The target is an S-adenosylmethionine decarboxylase from Bacteroidota, possibly a single domain of it: MHDYNPGLHIVSTFKYTITDQLDAQHCRLHFDKIISATGLHKVGEVYHEFDTGGFTAVICLTESHISIHTWPEHGLATFDVFLSNFNENNSEKAREIYNSTLVFFDATETNKQEIMR
The binder is a nanobody, numbered here sequentially along its chain; the starting design reads: QVQLQESGGGLVQPGGSLRLSCSASGSISGFFLVGWYRQALGKQRELVANINKHGRKFYIDSVKGRFTISRDNAKNMVYLQMNSLKPEDTAVYFCNALSFGSGNKDRARLYWGQGTQVTVSS

Predicted complex (target, then binder):
């Protein structure tokens, strides 16, 4: 029987300036690519585009989730990545997904926390 | 339609260097995000490095300080300079690009090259 090992949950708010060039389709292509490249398995997802601009997304993985909410009128997004460490150490993958997404958005963090849970 | 072609792979001794190139063909307005991925025999494809249209870069830890990604937007070229190569760098290296296509309203598209073999033997 495995003891439960807390997973890494990275939560942040970031600013980005490419608000008119980046939509839910771009984000879906990015997340699908990085999820596959880290060996993770997607089990479901929701992407919703708002009439006023921006989008929200939650991607369910076998081990956890990724979520993002964008506010293009403020150049702002709230972002989180949580990967379970139950079967193997996935903390490096969580940081890879997180940091590569900041490059994707050309983002500047304004707030970030790492939580073990 | 964009097609990506890698070049510059080969056989090299540990500690050596190689420079990979990725060229795009066809009509594109520019690369939004480009990167290099690699796949060793029997392993899943993994990210190596990304560079966005503004030059901001990401590297996985195992290559930081040894590899440098760069792009030449005028030529639609992406490069990966690989220094201090190690046997664990042996893999097929793939260029990847996320593009707007032509014009403002073109749908985003994800492109992969065919790959170039890098072999570091000791």

Enzymes of this family supply the aminopropyl donor for polyamine synthesis. The site considered here is largely helical. One part runs from Gln25 to Ala37 of the target, with Asp20 and Leu22 just before it; the other runs from Glu92 to Phe105 and continues into a loop at Asp106 and Ala107. The surface is mixed: Leu29, Val103 and Phe104 are greasy, Lys33 is positively charged, and Asp20, Glu92, Glu96 and Asp106 are negatively charged.

The starting nanobody meets this surface with all three of its variable loops. In CDR1, Phe32 and Leu33 lie against target Phe104. In CDR2, the side chain of Asn52 hydrogen-bonds to Asp106 and to the backbone of Val103, Arg56 hydrogen-bonds to the backbone of Ala107, and Phe58 covers Glu96, Asn99 and Ser100. In CDR3, Leu98 sits on Leu29 and Phe104, Asn96 hydrogen-bonds to Lys33, and Ala108 touches His26. Framework residues Tyr37, Leu47 and Trp112 add contacts around Lys33, Ile34 and Ala37. Structures and binding outcomes alike are computed from models, not measured, so every effect below is a prediction.

The first candidate combines R56Q in CDR2 with F100Y in CDR3. Adding the pair to the binder should make binding far weaker, so the starting design remains the current lead. Arg56 hydrogen-bonds to the backbone of target Ala107, while Phe100 only grazes Gln21; with both replaced, the model finds no placement it can trust. Glutamine is shorter than arginine and uncharged, which may cost the CDR2 anchor, but the two substitutions are not separated.

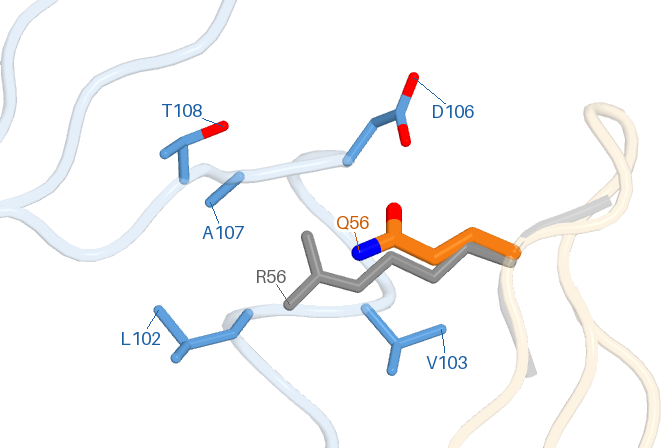
Close-up of R56Q, with the old side chain in gray, the new one in orange and target residues Leu102, Val103, Asp106, Ala107 and Thr108 in blue. Only one of the repeated predictions is pictured each time, with dashes for its possible hydrogen bonds; only those that persist from model to model count as bonds in the text.

The next candidate carries L33H in CDR1 and N52D in CDR2. Judged against the current lead, its hold on the target is predicted to be much looser, and it is set aside. Leu33 rests on Phe104, and Asn52 bonds to Asp106 and the backbone of Val103; neither replacement has a dependable contact. Aspartate at position 52 would bring a negative charge towards Asp106, a likely source of repulsion, though L33H may contribute as well.

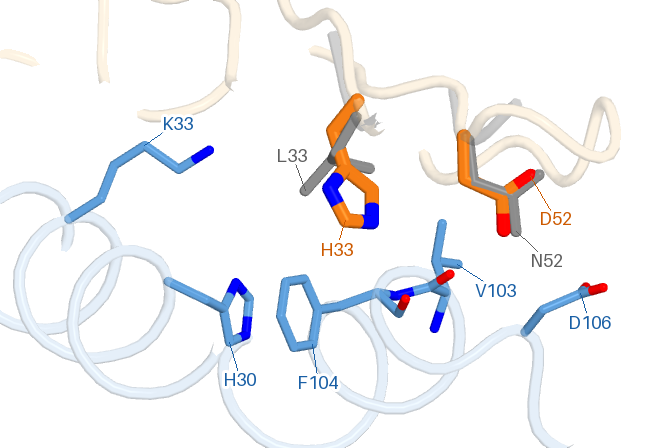
Close-up of L33H and N52D, laid onto the earlier design's pose, with target residues His30, Lys33, Val103, Phe104 and Asp106.

N52R is paired with F100M in the following candidate. The predicted verdict is strongly reduced binding, and the lead does not change. Asn52 again gives up its bonds to Asp106 and the Val103 backbone, and Phe100 its light touch on Gln21, with no reliable pose in return. Arginine's positive charge could in principle suit Asp106, so charge alone does not account for the loss; its greater bulk may, although F100M clouds the reading.

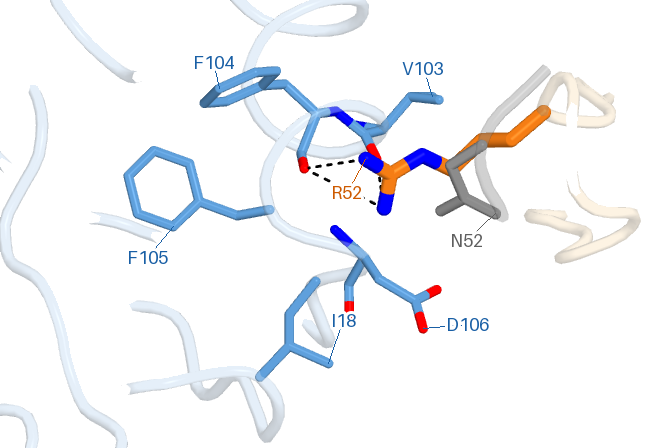
Close-up of N52R, with target residues Ile18, Val103, Phe104, Phe105 and Asp106.

Another candidate changes CDR3 twice, with F100Q and A108S. Scoring the pair suggests far poorer binding to the target, and the starting design stays in front. Phe100 makes little contact to begin with, whereas Ala108 sits against His26. Both new side chains are polar, and serine is only slightly larger than alanine. The lost contacts are too modest to explain so large a predicted drop, and the pair leaves its source open.

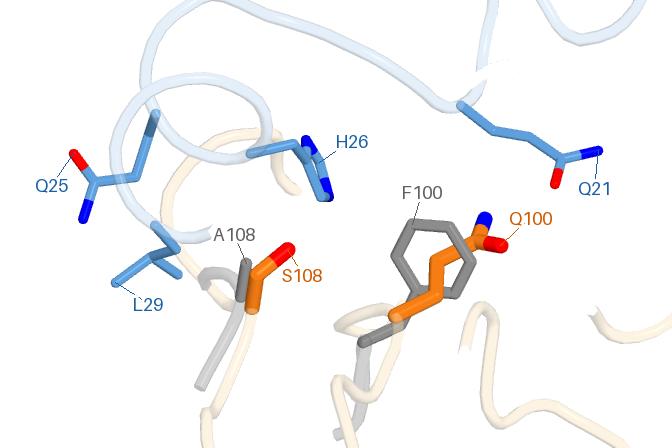
Close-up of F100Q and A108S, with target residues Gln21, Gln25, His26 and Leu29.

R56Q returns, this time beside F58L, so that two CDR2 positions change together. Carrying both, the binder is predicted to attach far less firmly, and the lead is kept. Arg56 holds the backbone of Ala107, and Phe58 spreads over Glu96, Asn99 and Ser100; the variant's model places neither replacement with confidence. Leucine lacks the aromatic ring of phenylalanine and probably covers this polar patch less well, but the glutamine could be equally to blame.

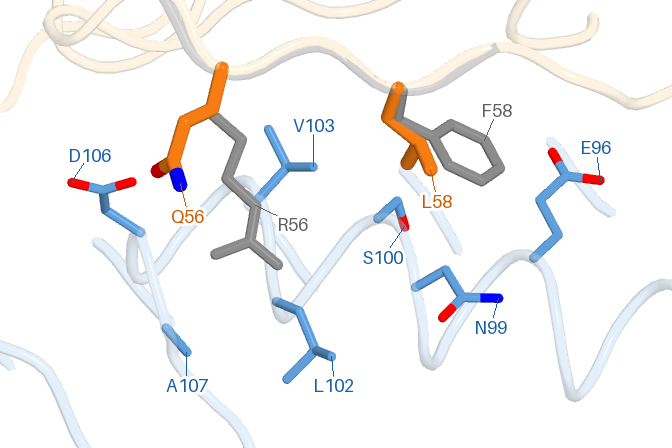
Close-up of F58L and R56Q, laid onto the earlier design's pose, with target residues Glu96, Asn99, Ser100, Leu102, Val103, Asp106 and Ala107.

N50G stands alone in the next candidate. Adding it to the binder should make binding weaker, a plain loss rather than a collapse, and it is not carried forward. Asn50, in CDR2, merely brushes Ser100, and glycine, having no side chain, keeps no steady contact there. Leu98 in CDR3 also loses its contact with Leu29. The effect may therefore be partly indirect, since the direct contact at position 50 is so slight.

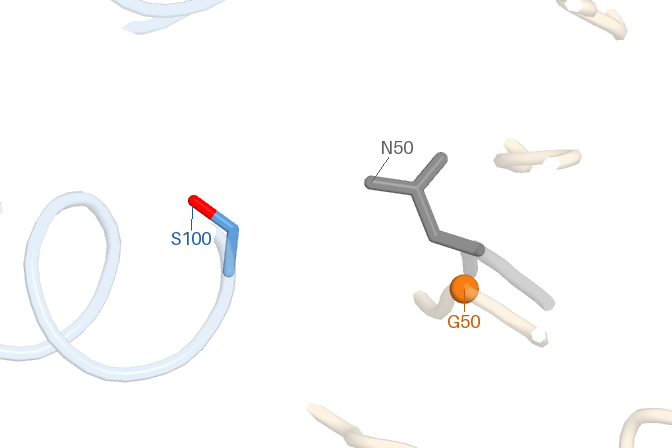
Close-up of N50G, with target residue Ser100.

N50L and N52I together replace two polar CDR2 residues with greasy ones. Judged against the current lead, this variant's hold is predicted to be much looser, and the lead stands. Asn52 is the more engaged of the two, through Asp106 and Val103, while Asn50 hardly meets Ser100. Isoleucine cannot form side-chain hydrogen bonds, which plausibly removes the anchor at position 52, though N50L changes at the same time.

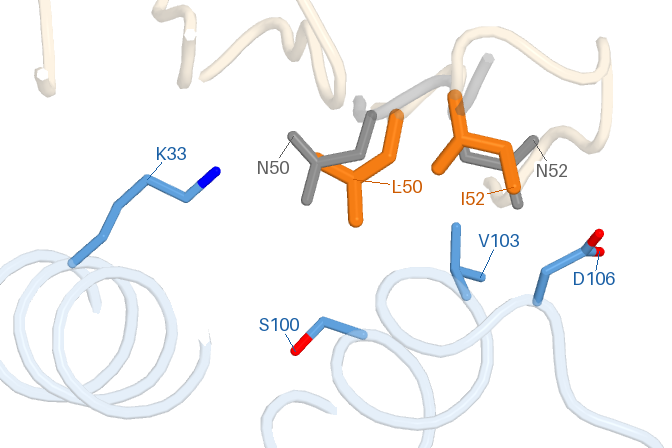
Close-up of N52I and N50L, with target residues Lys33, Ser100, Val103 and Asp106.

F100R is tested by itself. The predicted verdict is improved binding, and the variant becomes the current lead. Where Phe100 only skims Gln21, Arg100 hydrogen-bonds to it and lies against it; elsewhere, Phe32 gains contact with His26. A long, polar side chain probably suits the polar Gln21 better than a phenyl ring does, and because nothing else changes, the gain belongs to this substitution.

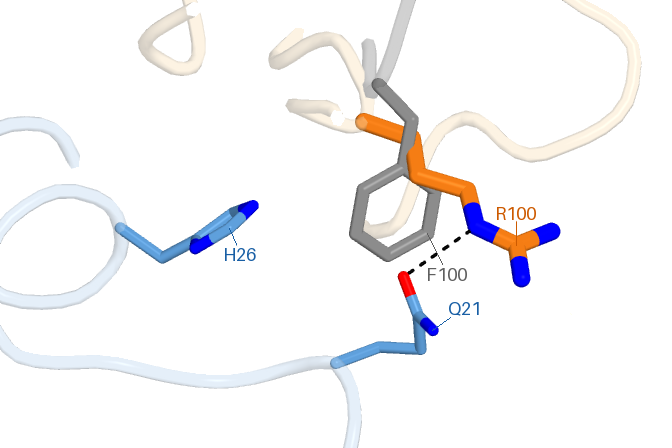
Close-up of F100R, with target residues Gln21 and His26.

L98P, built on the Arg100 lead, alters the centre of CDR3. Scoring it suggests far poorer binding to the target, and the lead is retained. Leu98 sits against Leu29 and Phe104, a greasy pair, and the proline variant yields no pose worth relying on. Proline is both smaller and more rigid than leucine, so it probably fills this contact poorly and may disturb the loop.

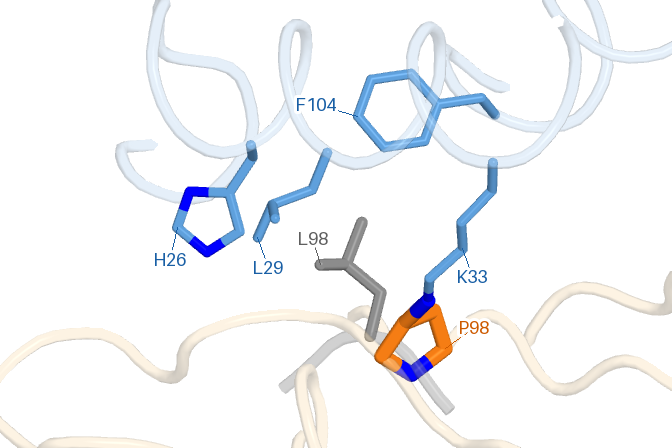
Close-up of L98P, with target residues His26, Leu29, Lys33 and Phe104.

R56V and L98V come next as a pair. Carrying them, the binder is predicted to attach far less firmly, and neither is kept. In the lead's model, Arg56 forms a salt bridge with Asp106, contacts Val103 and bonds to the Ala107 backbone, while Leu98 covers Leu29 and Phe104. Valine at position 56 has no charge to offer Asp106, and at position 98 it is shorter than leucine; either loss could matter, and the pair does not say which.

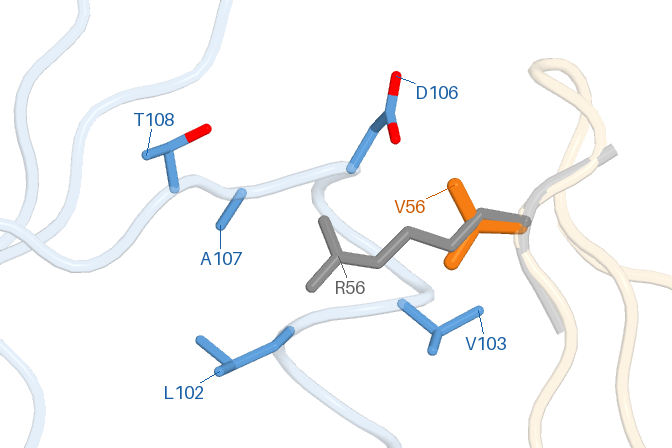
Close-up of R56V, laid onto the earlier design's pose, with target residues Leu102, Val103, Asp106, Ala107 and Thr108.

L98F keeps position 98 greasy but makes it larger and aromatic. Adding it to the binder should make binding far weaker, and the lead is unchanged. The contacts of Leu98 with Leu29 and Phe104 have no trustworthy successor. As phenylalanine is hydrophobic too, the likelier problem is its size or shape.

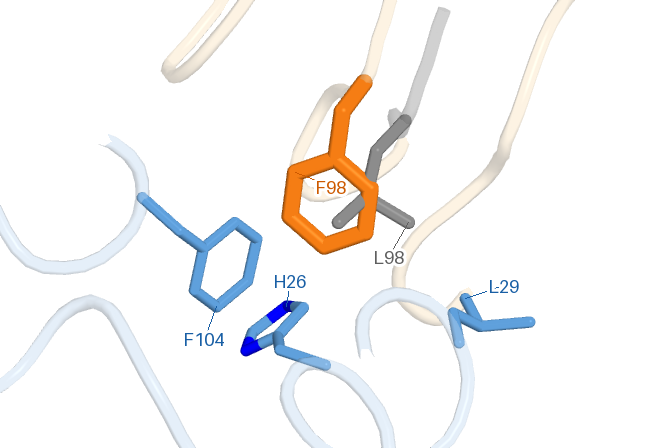
Close-up of L98F, with target residues His26, Leu29 and Phe104.

L98G is joined by G101I, also in CDR3. Judged against the current lead, the variant's hold is predicted to be much looser, and it goes no further. Glycine has no side chain to cover Leu29 and Phe104, which probably hurts. Position 101 only grazes Gln21 and His26, and a bulky isoleucine there may add trouble of its own.

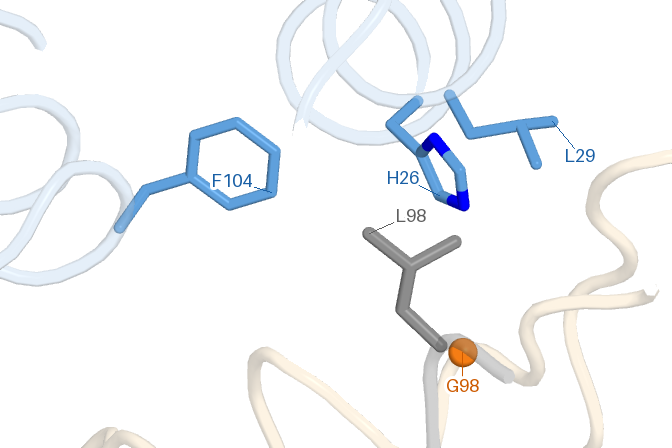
Close-up of L98G, with target residues His26, Leu29 and Phe104.

A108L enlarges a small CDR3 residue. The predicted verdict is strongly reduced binding, and the substitution is dropped. Ala108 rests against His26, and the leucine variant has no confident placement on the target. The extra bulk probably does not fit where alanine does, and here a single change carries the whole effect.

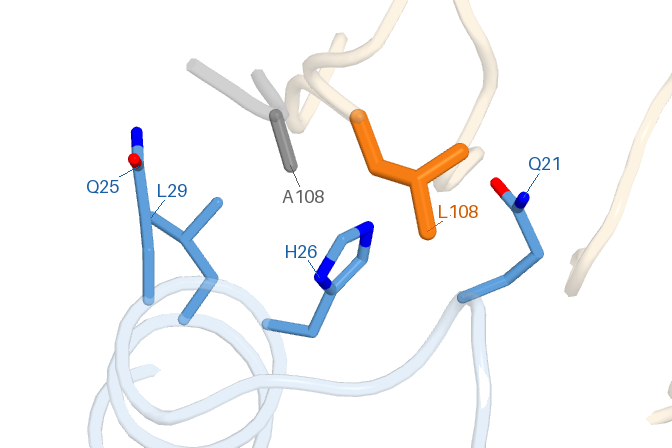
Close-up of A108L, laid onto the earlier design's pose, with target residues Gln21, Gln25, His26 and Leu29.

F32Y in CDR1 and F58Y in CDR2 each turn a phenylalanine into a tyrosine. Scoring the pair suggests better binding to the target, and both move into the current lead. Phe32 touches Leu22 and His26; Tyr32 hydrogen-bonds to Asp20 and to the backbone of Phe104, and lies against Asp20, Leu22 and Phe104. Tyr58 keeps the contacts of Phe58 with Glu96, Asn99, Ser100 and Val103. Lys53 also gains a salt bridge with Asp20, and His54 a hydrogen bond to it. Tyrosine's added hydroxyl, polar yet attached to a ring, probably helps at position 32, though the pair is never split.

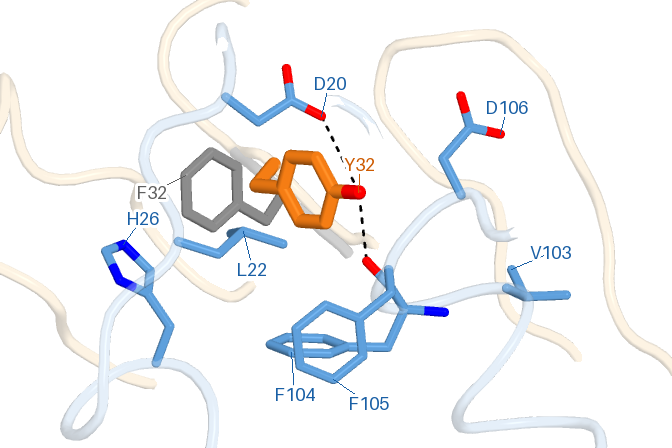
Close-up of F32Y, with target residues Asp20, Leu22, His26, Val103, Phe104, Phe105 and Asp106.

R56K exchanges one positively charged side chain for another. Carrying it, the binder is predicted to attach with about equal firmness, so the lead keeps Arg56. Lys56 loses the salt bridge with Asp106 but still touches it, along with Val103, and still bonds to the Ala107 backbone; Asn52 gains contact with Val103. The retained charge and similar length probably explain why so little changes.

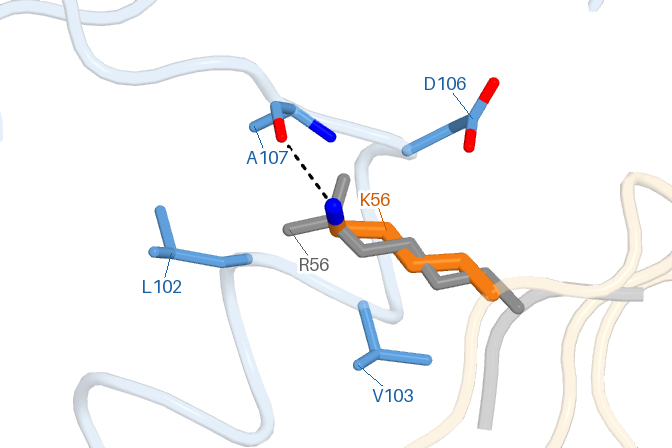
Close-up of R56K, with target residues Leu102, Val103, Asp106 and Ala107.

Y32R and R109H are introduced together in CDR1 and CDR3. Adding them should make binding far weaker, and the lead holds its place. Tyr32 bonds to Asp20 and the Phe104 backbone and covers Leu22, whereas Arg109 only brushes Leu29. Arginine could in principle attract Asp20, so the loss of the aromatic ring beside Leu22 and Phe104 is the likelier fault at position 32; the share due to R109H is unknown.

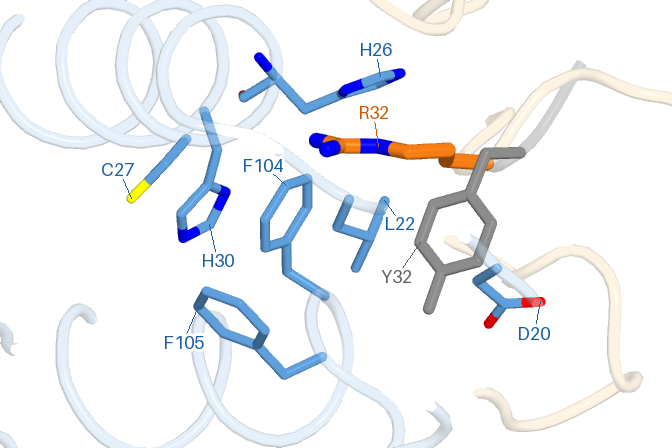
Close-up of Y32R, laid onto the earlier design's pose, with target residues Asp20, Leu22, His26, Cys27, His30, Phe104 and Phe105.

R100I and L110D form another CDR3 pair. Judged against the current lead, this variant's hold is predicted to be firmer, and it takes over as lead. In the outgoing lead, Arg100 only grazes Asp20, Gln21 and His26; Ile100 hydrogen-bonds to His26 through its own backbone. Leu110 lies against Lys33, and Asp110 keeps that contact while adding a salt bridge. Gln44 also bonds to the backbone of Ser36, and Asn96 touches Lys33. Opposite charges at position 110 offer the plainest explanation, but R100I is not tested apart from it.

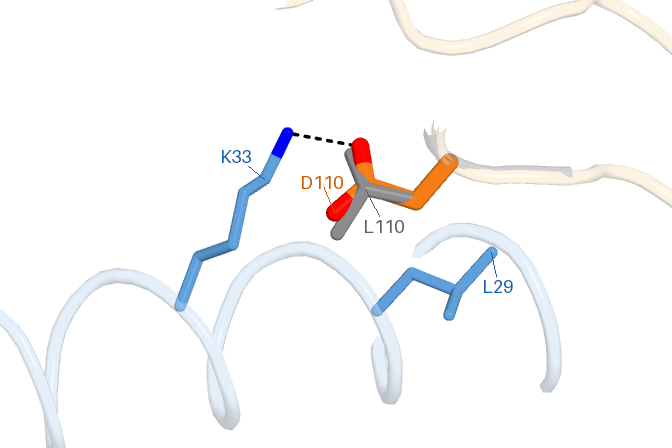
Close-up of L110D, with target residues Leu29 and Lys33.

This last lead is the best design overall, predicted to bind far better than the starting one. It differs from it by F32Y, F58Y, F100I and L110D: QVQLQESGGGLVQPGGSLRLSCSASGSISGFYLVGWYRQALGKQRELVANINKHGRKYYIDSVKGRFTISRDNAKNMVYLQMNSLKPEDTAVYFCNALSIGSGNKDRARDYWGQGTQVTVSS

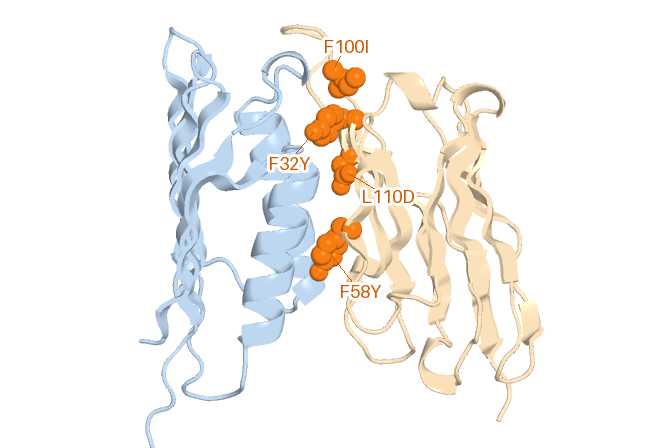
The whole final complex, with the target in pale blue, the binder in pale orange and the side chains that differ from the starting design as orange spheres.

Taken together, the predictions favor a binder that matches each patch of this target with its own chemistry. Leu29 and Phe104 want a leucine at position 98. Proline and phenylalanine each fail there alone, and valine and glycine fail in company, so greasiness is not enough and size or shape seems to matter. Position 108, against His26, favors a small residue: alanine serves, leucine does not, and serine is unresolved.

The acidic residues reward polar or positively charged partners. Position 56, facing Asp106 and the Ala107 backbone, accepts arginine or lysine, while every candidate with glutamine or valine there fails, always beside a second change. Asparagine at position 52 bonds to the same region; aspartate, arginine and isoleucine all accompany large losses, again never alone. Near Asp20, tyrosine at position 32 looks favorable, supported by Lys53 and His54, and arginine looks doubtful. Lys33 appears to welcome a negative charge at position 110, next to Asn96 and Trp112.

Other positions call for more caution. At position 58 an aromatic residue keeps its cover over Glu96, Asn99 and Ser100, and leucine is suspect. Position 50 hardly touches the target, yet glycine there weakens the predicted binding. Position 100 defies a simple rule: arginine improves on phenylalanine by itself, isoleucine succeeds alongside L110D, and tyrosine, methionine and glutamine appear only in failed pairs. Finally, Asp61 of the binder remains close to Glu92 of the target, two negative charges that probably repel each other and that no candidate addresses.